Q: What is the target?

A: An Sm domain-containing protein from Entamoeba, or possibly one domain of it. The binder is a 115-residue nanobody.

Q: These are the sequences, each numbered sequentially rather than by an antibody scheme.

Target: MSKLSWHATASLLEDVDWPFYVVVTYGHGYQYFSGILRTFDKYGNISLSDCQEHIYFNGFQAHKPLGKVLTVFGDSVAMCGRYDKTKSKNIPEKPFAELEREYKKSVTF

Starting nanobody: EVQLVESGGGLVQTGDSLRLSCAASGSLDGVLEQAWFRQAPGKQRELVARVKFAGGTYYADFAKVRFTISRDTAKQTVYLQMSSLRPEDTAVYYCAVKTIFGQYWGQGTQVTVSS

Predicted complex (target, then binder):
Amino acid sequence: MSKLSWHATASLLEDVDWPFYVVVTYGHGYQYFSGILRTFDKYGNISLSDCQEHIYFNGFQAHKPLGKVLTVFGDSVAMCGRYDKTKSKNIPEKPFAELEREYKKSVTF
Amino acid sequence: EVQLVESGGGLVQTGDSLRLSCAASGSLDGVLEQAWFRQAPGKQRELVARVKFAGGTYYADFAKVRFTISRDTAKQTVYLQMSSLRPEDTAVYYCAVKTIFGQYWGQGTQVTVSS
């Protein structure tokens, strides 16, 4: 996996204090977070407040509040951008623990 | 909703080259990975190659030298260039896309390599 190298920090200035998502790599998988973009630096490190973790699996979605500011190292960011909750509005909800168990049992990429 | 359509398969001879295409329809917001898998009769589906959003590519050992994955984001199309084909490459080849919202598969395209 290539690291997120220089990200155009000027474009991130427009995103401060707006809903933002970040996809973070870990091991062989991804974690998905949304929140409000609060800070960023030239290395791509970012912080989000009002965060939720997301799971999208098998035609369902689930969300879990984090209850704290999330800080993400730029090296672990696979993708990020403006968060638009309407893009998932037609995906039915499941309880987070239930969908998480289903996801962890599955064979995926 | 994303639909994937593979094309370019067929019957070829040992040593031939073949280029598979996978065209996507619908919105591809949040594409994280695009990949090719294959499944030979009686075998489990196996990874051939993948490309990540940032451009990193990964190949199965059997594909490292002979196959190349590439993409054309403007056309929403992923390619698999296969060269020096062998009978053991005979399989149904499947395109796959992982997005933020889900994982999608095409219906597959048959590649048959005669000796």

Where is the site?

A: It spans the target's strand residues Tyr21, Val23, Tyr30, Tyr32, Tyr56, Ala78 and Met79, helical Lys87 and Ser88, and loop residues Ile91 and Phe109. All structures and binding outcomes here are predictions, with no measurements behind them.

Q: What does D29A+I100M do to the nanobody?

A: It is predicted to bind far worse than its parent, the best design so far. In the parent, CDR1's Asp29 forms a salt bridge with target Lys87, and CDR3's Ile100 nestles among target Tyr21, Val23, Tyr32, Tyr56 and Met79. The variant has no reliable pose, so losing the charge or the branched shape could be responsible.

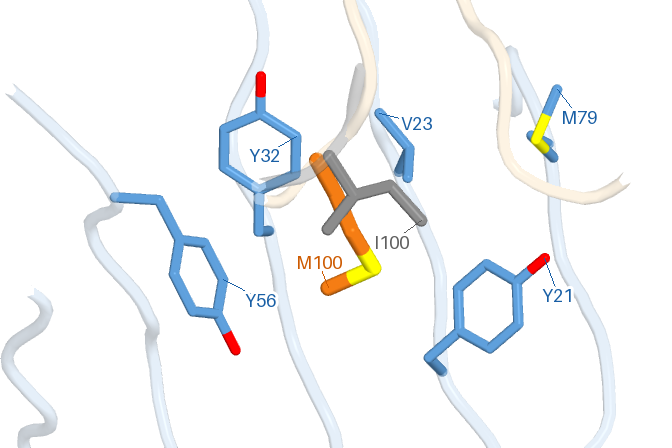
I100M beside target Tyr21, Val23, Tyr32, Tyr56 and Met79, with the old side chain gray, the new orange and target residues blue. Dashes in these pictures mark polar contacts in a single prediction; the text counts only contacts that most of the models share.

Q: And L32K+E33F, in CDR1?

A: Predicted binding is far worse. The parent's Leu32 lies against target Val23, Tyr30, Tyr32 and Met79, while its Glu33 hydrogen-bonds to target Tyr30 and touches Phe109. No dependable pose emerges, but lysine brings charge to a greasy patch, and phenylalanine cannot make that bond.

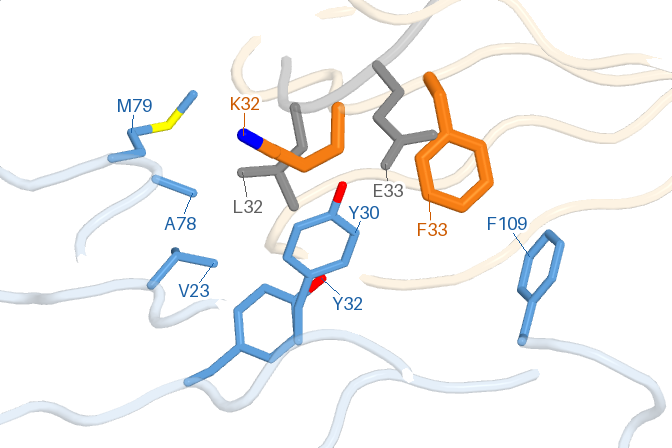
L32K+E33F with target Val23, Tyr30, Tyr32, Met79 and Phe109.

Q: What about L32I+I100L?

A: This swap is also predicted to bind far worse, and its placement is uncertain. Both side chains keep their size and hydrophobicity but branch differently, suggesting that shape matters at one or both positions.

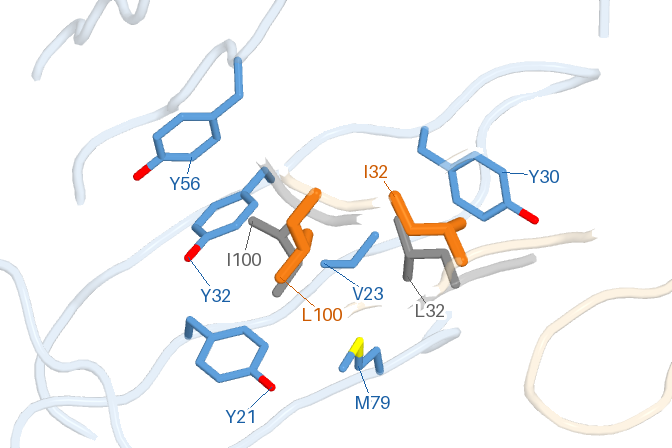
L32I+I100L with target Tyr21, Val23, Tyr30, Tyr32, Tyr56 and Met79.

Q: How does A54S+Y58R, in CDR2, fare?

A: It is expected to bind worse. Neither original residue touches the target consistently, and the variant lacks a trustworthy pose, so contacts do not explain the drop.

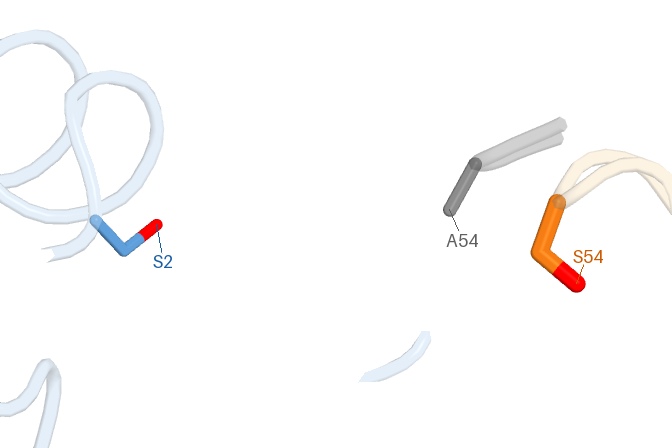
A54S near target Ser2.

Q: What happens with G30F+Q103E?

A: It is predicted to bind better and becomes the parent. The binder's Gly30 only grazes target Met79, whereas Phe30 rests against target Tyr21, Met79 and Lys87. In CDR3, Glu103 loses the steady contact Gln103 has with target Phe109. The ring plausibly fills vacant space, though neither mutation is tested alone.

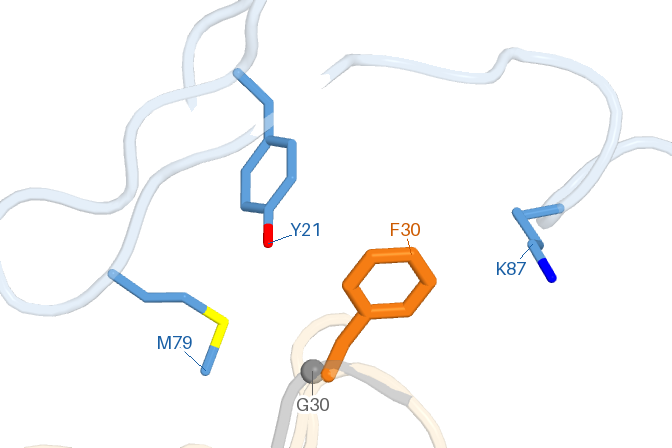
G30F with target Tyr21, Met79 and Lys87.

Q: And F53V+G102Y?

A: Predicted binding is better again, so both mutations carry forward. Shrinking CDR2's Phe53 gives up target Met79, while CDR3's Tyr102 reaches target Ile91, where glycine has no steady contact. The binder's Ala54 now meets target Ala78, Glu33 packs against target Phe109, and Arg50 hydrogen-bonds to that residue's backbone. The nanobody may be settling in differently.

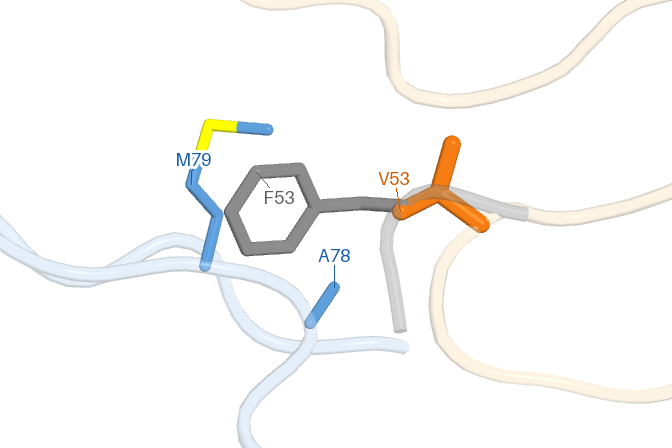
F53V with target Ala78 and Met79.

Q: What does L32V+I100R give?

A: A variant predicted to bind far worse, with no clear pose. Valine shortens the binder's reach toward target Val23 and Met79, and arginine puts a charge where isoleucine sits among the target's tyrosines. Either could spoil the fit.

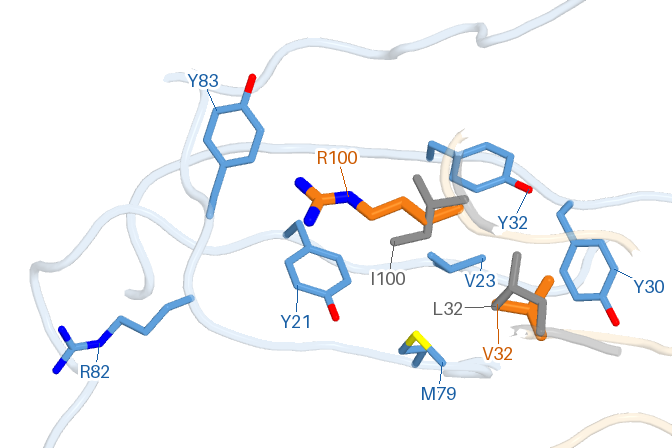
L32V+I100R with target Tyr21, Val23, Tyr30, Tyr32 and Met79.

Q: How about F30N+T99G?

A: It is expected to bind far worse. The binder's Asn30 keeps target Met79 but loses Tyr21 and Lys87. In CDR3, Gly99 only brushes target Tyr32, as threonine does. Binder Tyr102 also leaves target Ile91, and framework Trp105 leaves target Phe109. Losing the ring probably hurts, and glycine may loosen the loop.

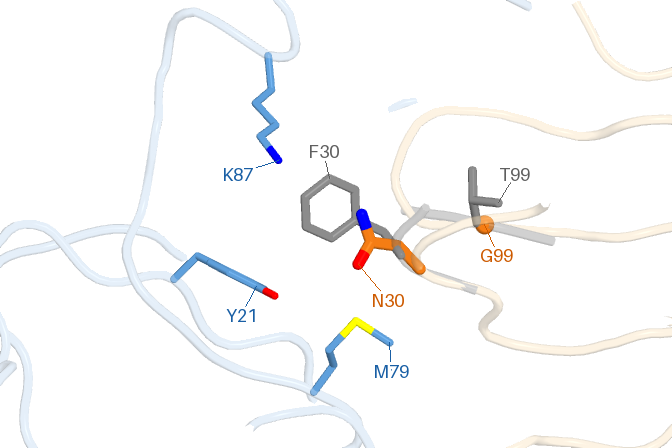
F30N+T99G with target Tyr21, Met79 and Lys87.

Q: And E33D+K52L?

A: Predicted binding is about the same, so the parent stays. The shorter Asp33 retains the hydrogen bond to target Tyr30 and packing with Tyr30 and Phe109. CDR2's Lys52 skims target Gly27, His28 and Tyr30, and leucine skims just Tyr30. Contact with target Ala78 passes from binder Ala54 to Val53.

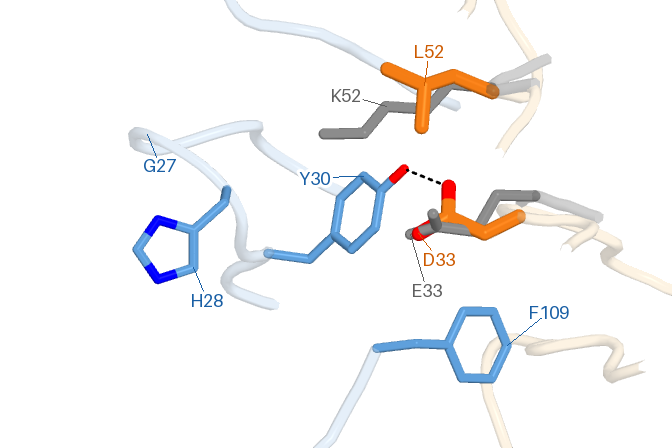
E33D+K52L with target Gly27, His28, Tyr30 and Phe109.

Q: What comes of A54G+E103Q?

A: Little changes in predicted binding, and neither mutation is kept. Binder Gly54 cedes target Ala78 to Val53 and grazes target Met1. Binder Gln103 touches target Phe109, as Glu103 does in this parent, though Trp105 loses that contact. The charge at 103 seems dispensable.

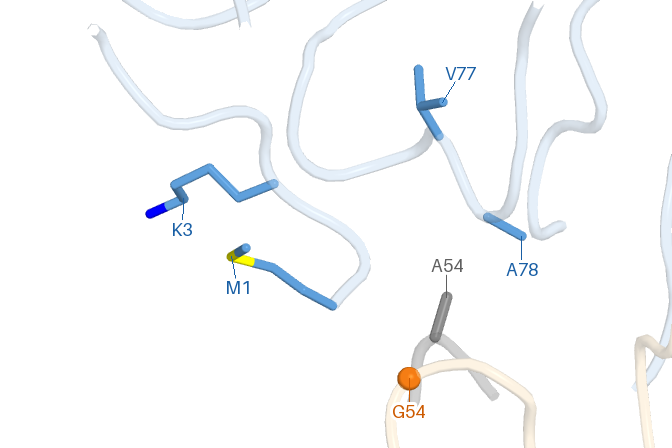
A54G with target Met1, Lys3, Val77 and Ala78.

Q: And A54F+E103R?

A: It is predicted to bind about as well as the parent, which remains. Binder Phe54 keeps target Ala78 and adds Ser2. Arg103 still lies against target Phe109, while binder Arg50 loses its backbone hydrogen bond there. Even charge reversal at 103 appears tolerated.

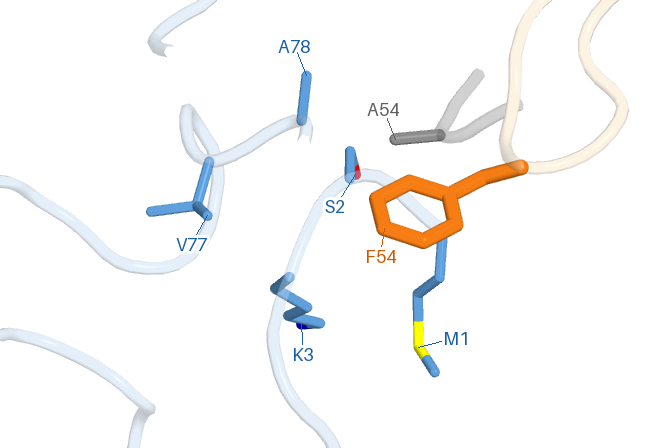
A54F with target Met1, Ser2, Lys3, Val77 and Ala78.

Q: What does E33D+Y58D+Y102R do?

A: This variant is predicted to bind better and becomes the parent. Binder Asp33 preserves glutamate's contacts, position 58 still has no steady partner, and Arg102 gives up target Ile91. Val53 takes over target Ala78 from Ala54. These contacts do not explain the gain, and no single mutation can be credited.

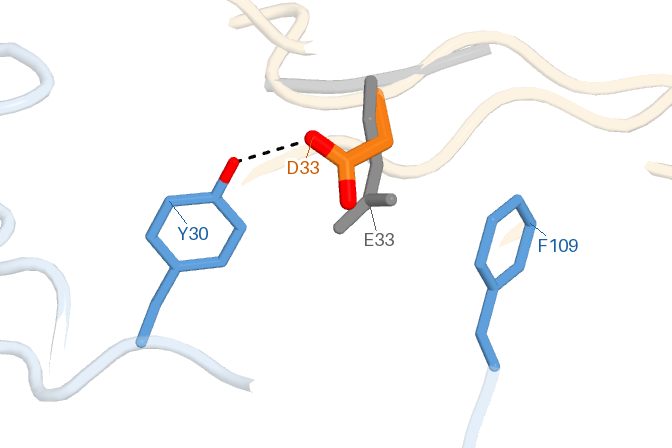
E33D with target Tyr30 and Phe109.

Q: How does F30W+D33Y+R50G compare?

A: It is expected to bind far worse. Binder Trp30 holds target Met79 and Lys87 but misses Tyr21. Tyr33 keeps target Phe109 but loses both the hydrogen bond and packing with target Tyr30. CDR2's Gly50 drops arginine's faint touch on target Phe109, which binder Ala35 also leaves. The bulkier CDR1 side chains may fit poorly.

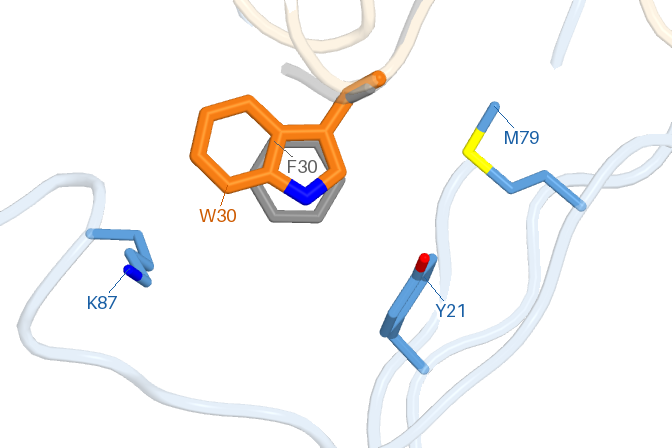
F30W with target Tyr21, Met79 and Lys87.

Q: What about L32N+A54P?

A: Far worse binding is predicted, without a settled pose. Asparagine puts a polar amide where the binder's leucine covers hydrophobic target surface. Binder Ala54 has no steady contact in this parent, but proline could distort CDR2.

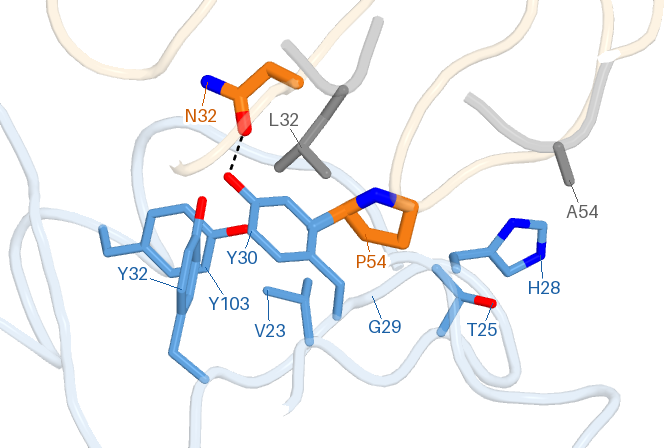
L32N+A54P with target Val23, Thr25, His28, Tyr30 and Tyr32.

Q: And F30Y+D33L+I100N?

A: It too is predicted to bind far worse. The binder's new Tyr30 retains only target Met79, and Asn100 only target Tyr32. Leu33 packs against target Tyr30 and Phe109 but cannot form the hydrogen bond. Binder Leu32 also loses target Tyr32, and Ala35 loses target Phe109. The hydrophobic cluster seems to come apart.

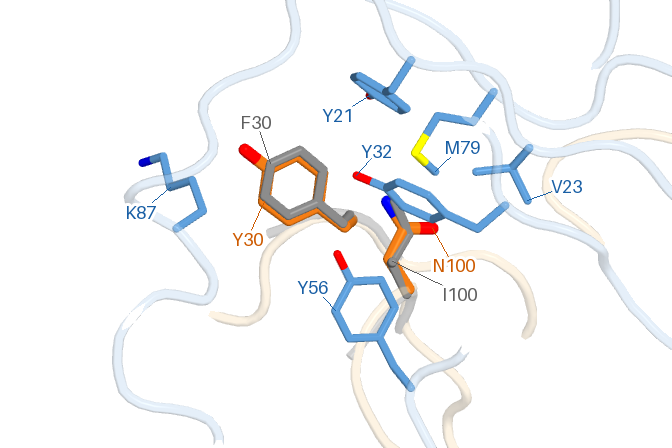
F30Y+I100N with target Tyr21, Val23, Tyr32, Tyr56, Met79 and Lys87.

Q: What happens with F30G+F101Y?

A: Predicted binding is far worse. Binder Gly30 merely brushes target Tyr21 and Met79. CDR3's Phe101 lies against target Tyr56, Lys87, Ser88 and Ile91, whereas Tyr101 shifts to target Tyr83, Asp84 and Lys87, hydrogen-bonding to Asp84's backbone. Binder Ile100 loses target Tyr56, although Asp29 regains its salt bridge to target Lys87 and Val53 meets target Tyr30. The new contacts apparently cannot replace the lost packing.

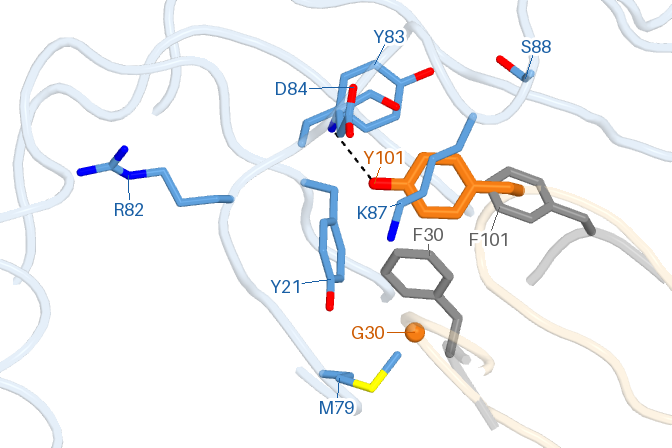
F30G+F101Y with target Tyr21, Met79, Tyr83, Asp84, Lys87 and Ser88.

Q: And A54W+K98Y?

A: It is predicted to bind far worse. Binder Trp54 finds target Lys3, Thr25 and Tyr30, where alanine has no steady partner, but CDR3's Tyr98 loses lysine's contact with target Phe109. Binder Phe30, Leu32 and Ala35 also lose target Lys87, Val23 and Phe109, respectively. Either large ring might displace the nanobody.

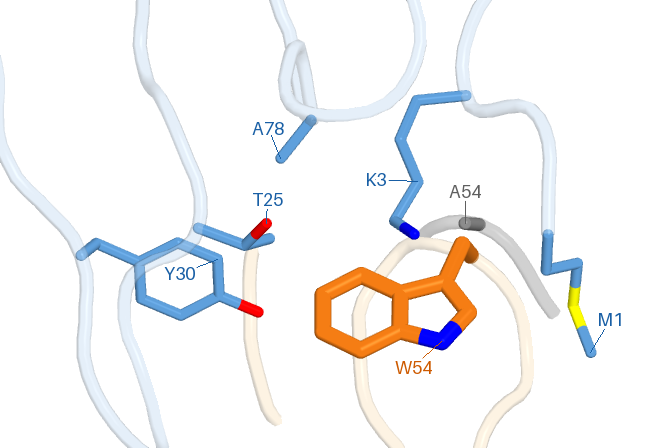
A54W with target Met1, Lys3, Thr25, Tyr30 and Ala78.

Q: Which design is best overall?

A: The one carrying G30F+E33D+F53V+Y58D+G102R+Q103E. It is predicted to bind far better than the starting nanobody, with a confidently modelled interface.

Its sequence: EVQLVESGGGLVQTGDSLRLSCAASGSLDFVLDQAWFRQAPGKQRELVARVKVAGGTDYADFAKVRFTISRDTAKQTVYLQMSSLRPEDTAVYYCAVKTIFREYWGQGTQVTVSS

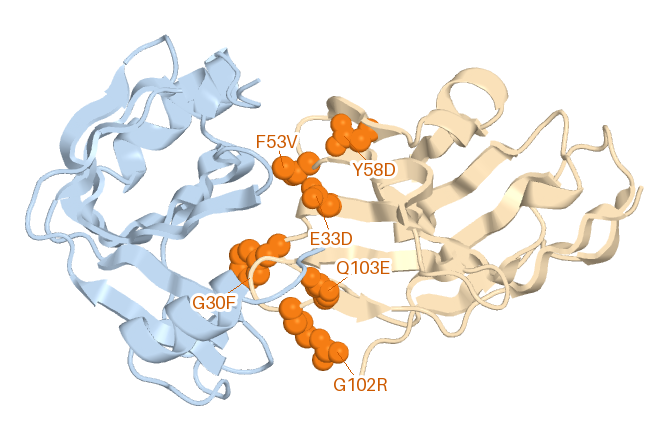
The final complex, with the target pale blue, the binder pale orange and side chains that differ from the start as orange spheres.

Q: What does this target want from a binder?

A: The predictions favor closely fitted hydrophobic side chains: binder Phe30, Leu32 and Ile100 over the target's Tyr21, Val23, Tyr32 and Met79, with Phe101 against target Tyr56, Lys87, Ser88 and Ile91. Binder position 33 suits aspartate or glutamate, hydrogen-bonded to target Tyr30, and Val53 covers target Ala78. Target Phe109 is cradled by binder Asp33, Ala35, Phe37, Ala96, Lys98, Glu103 and Trp105.

Binder position 103 accepts varied polar side chains, and 54 accepts glycine, alanine or phenylalanine, though not necessarily proline or tryptophan. The predictions argue against adding polarity or changing shape at binder Phe30, Leu32, Ile100 and Phe101, losing the acid at 33, or replacing Lys98 with a ring. Because the mutations always come in combination, each position's preference remains an inference.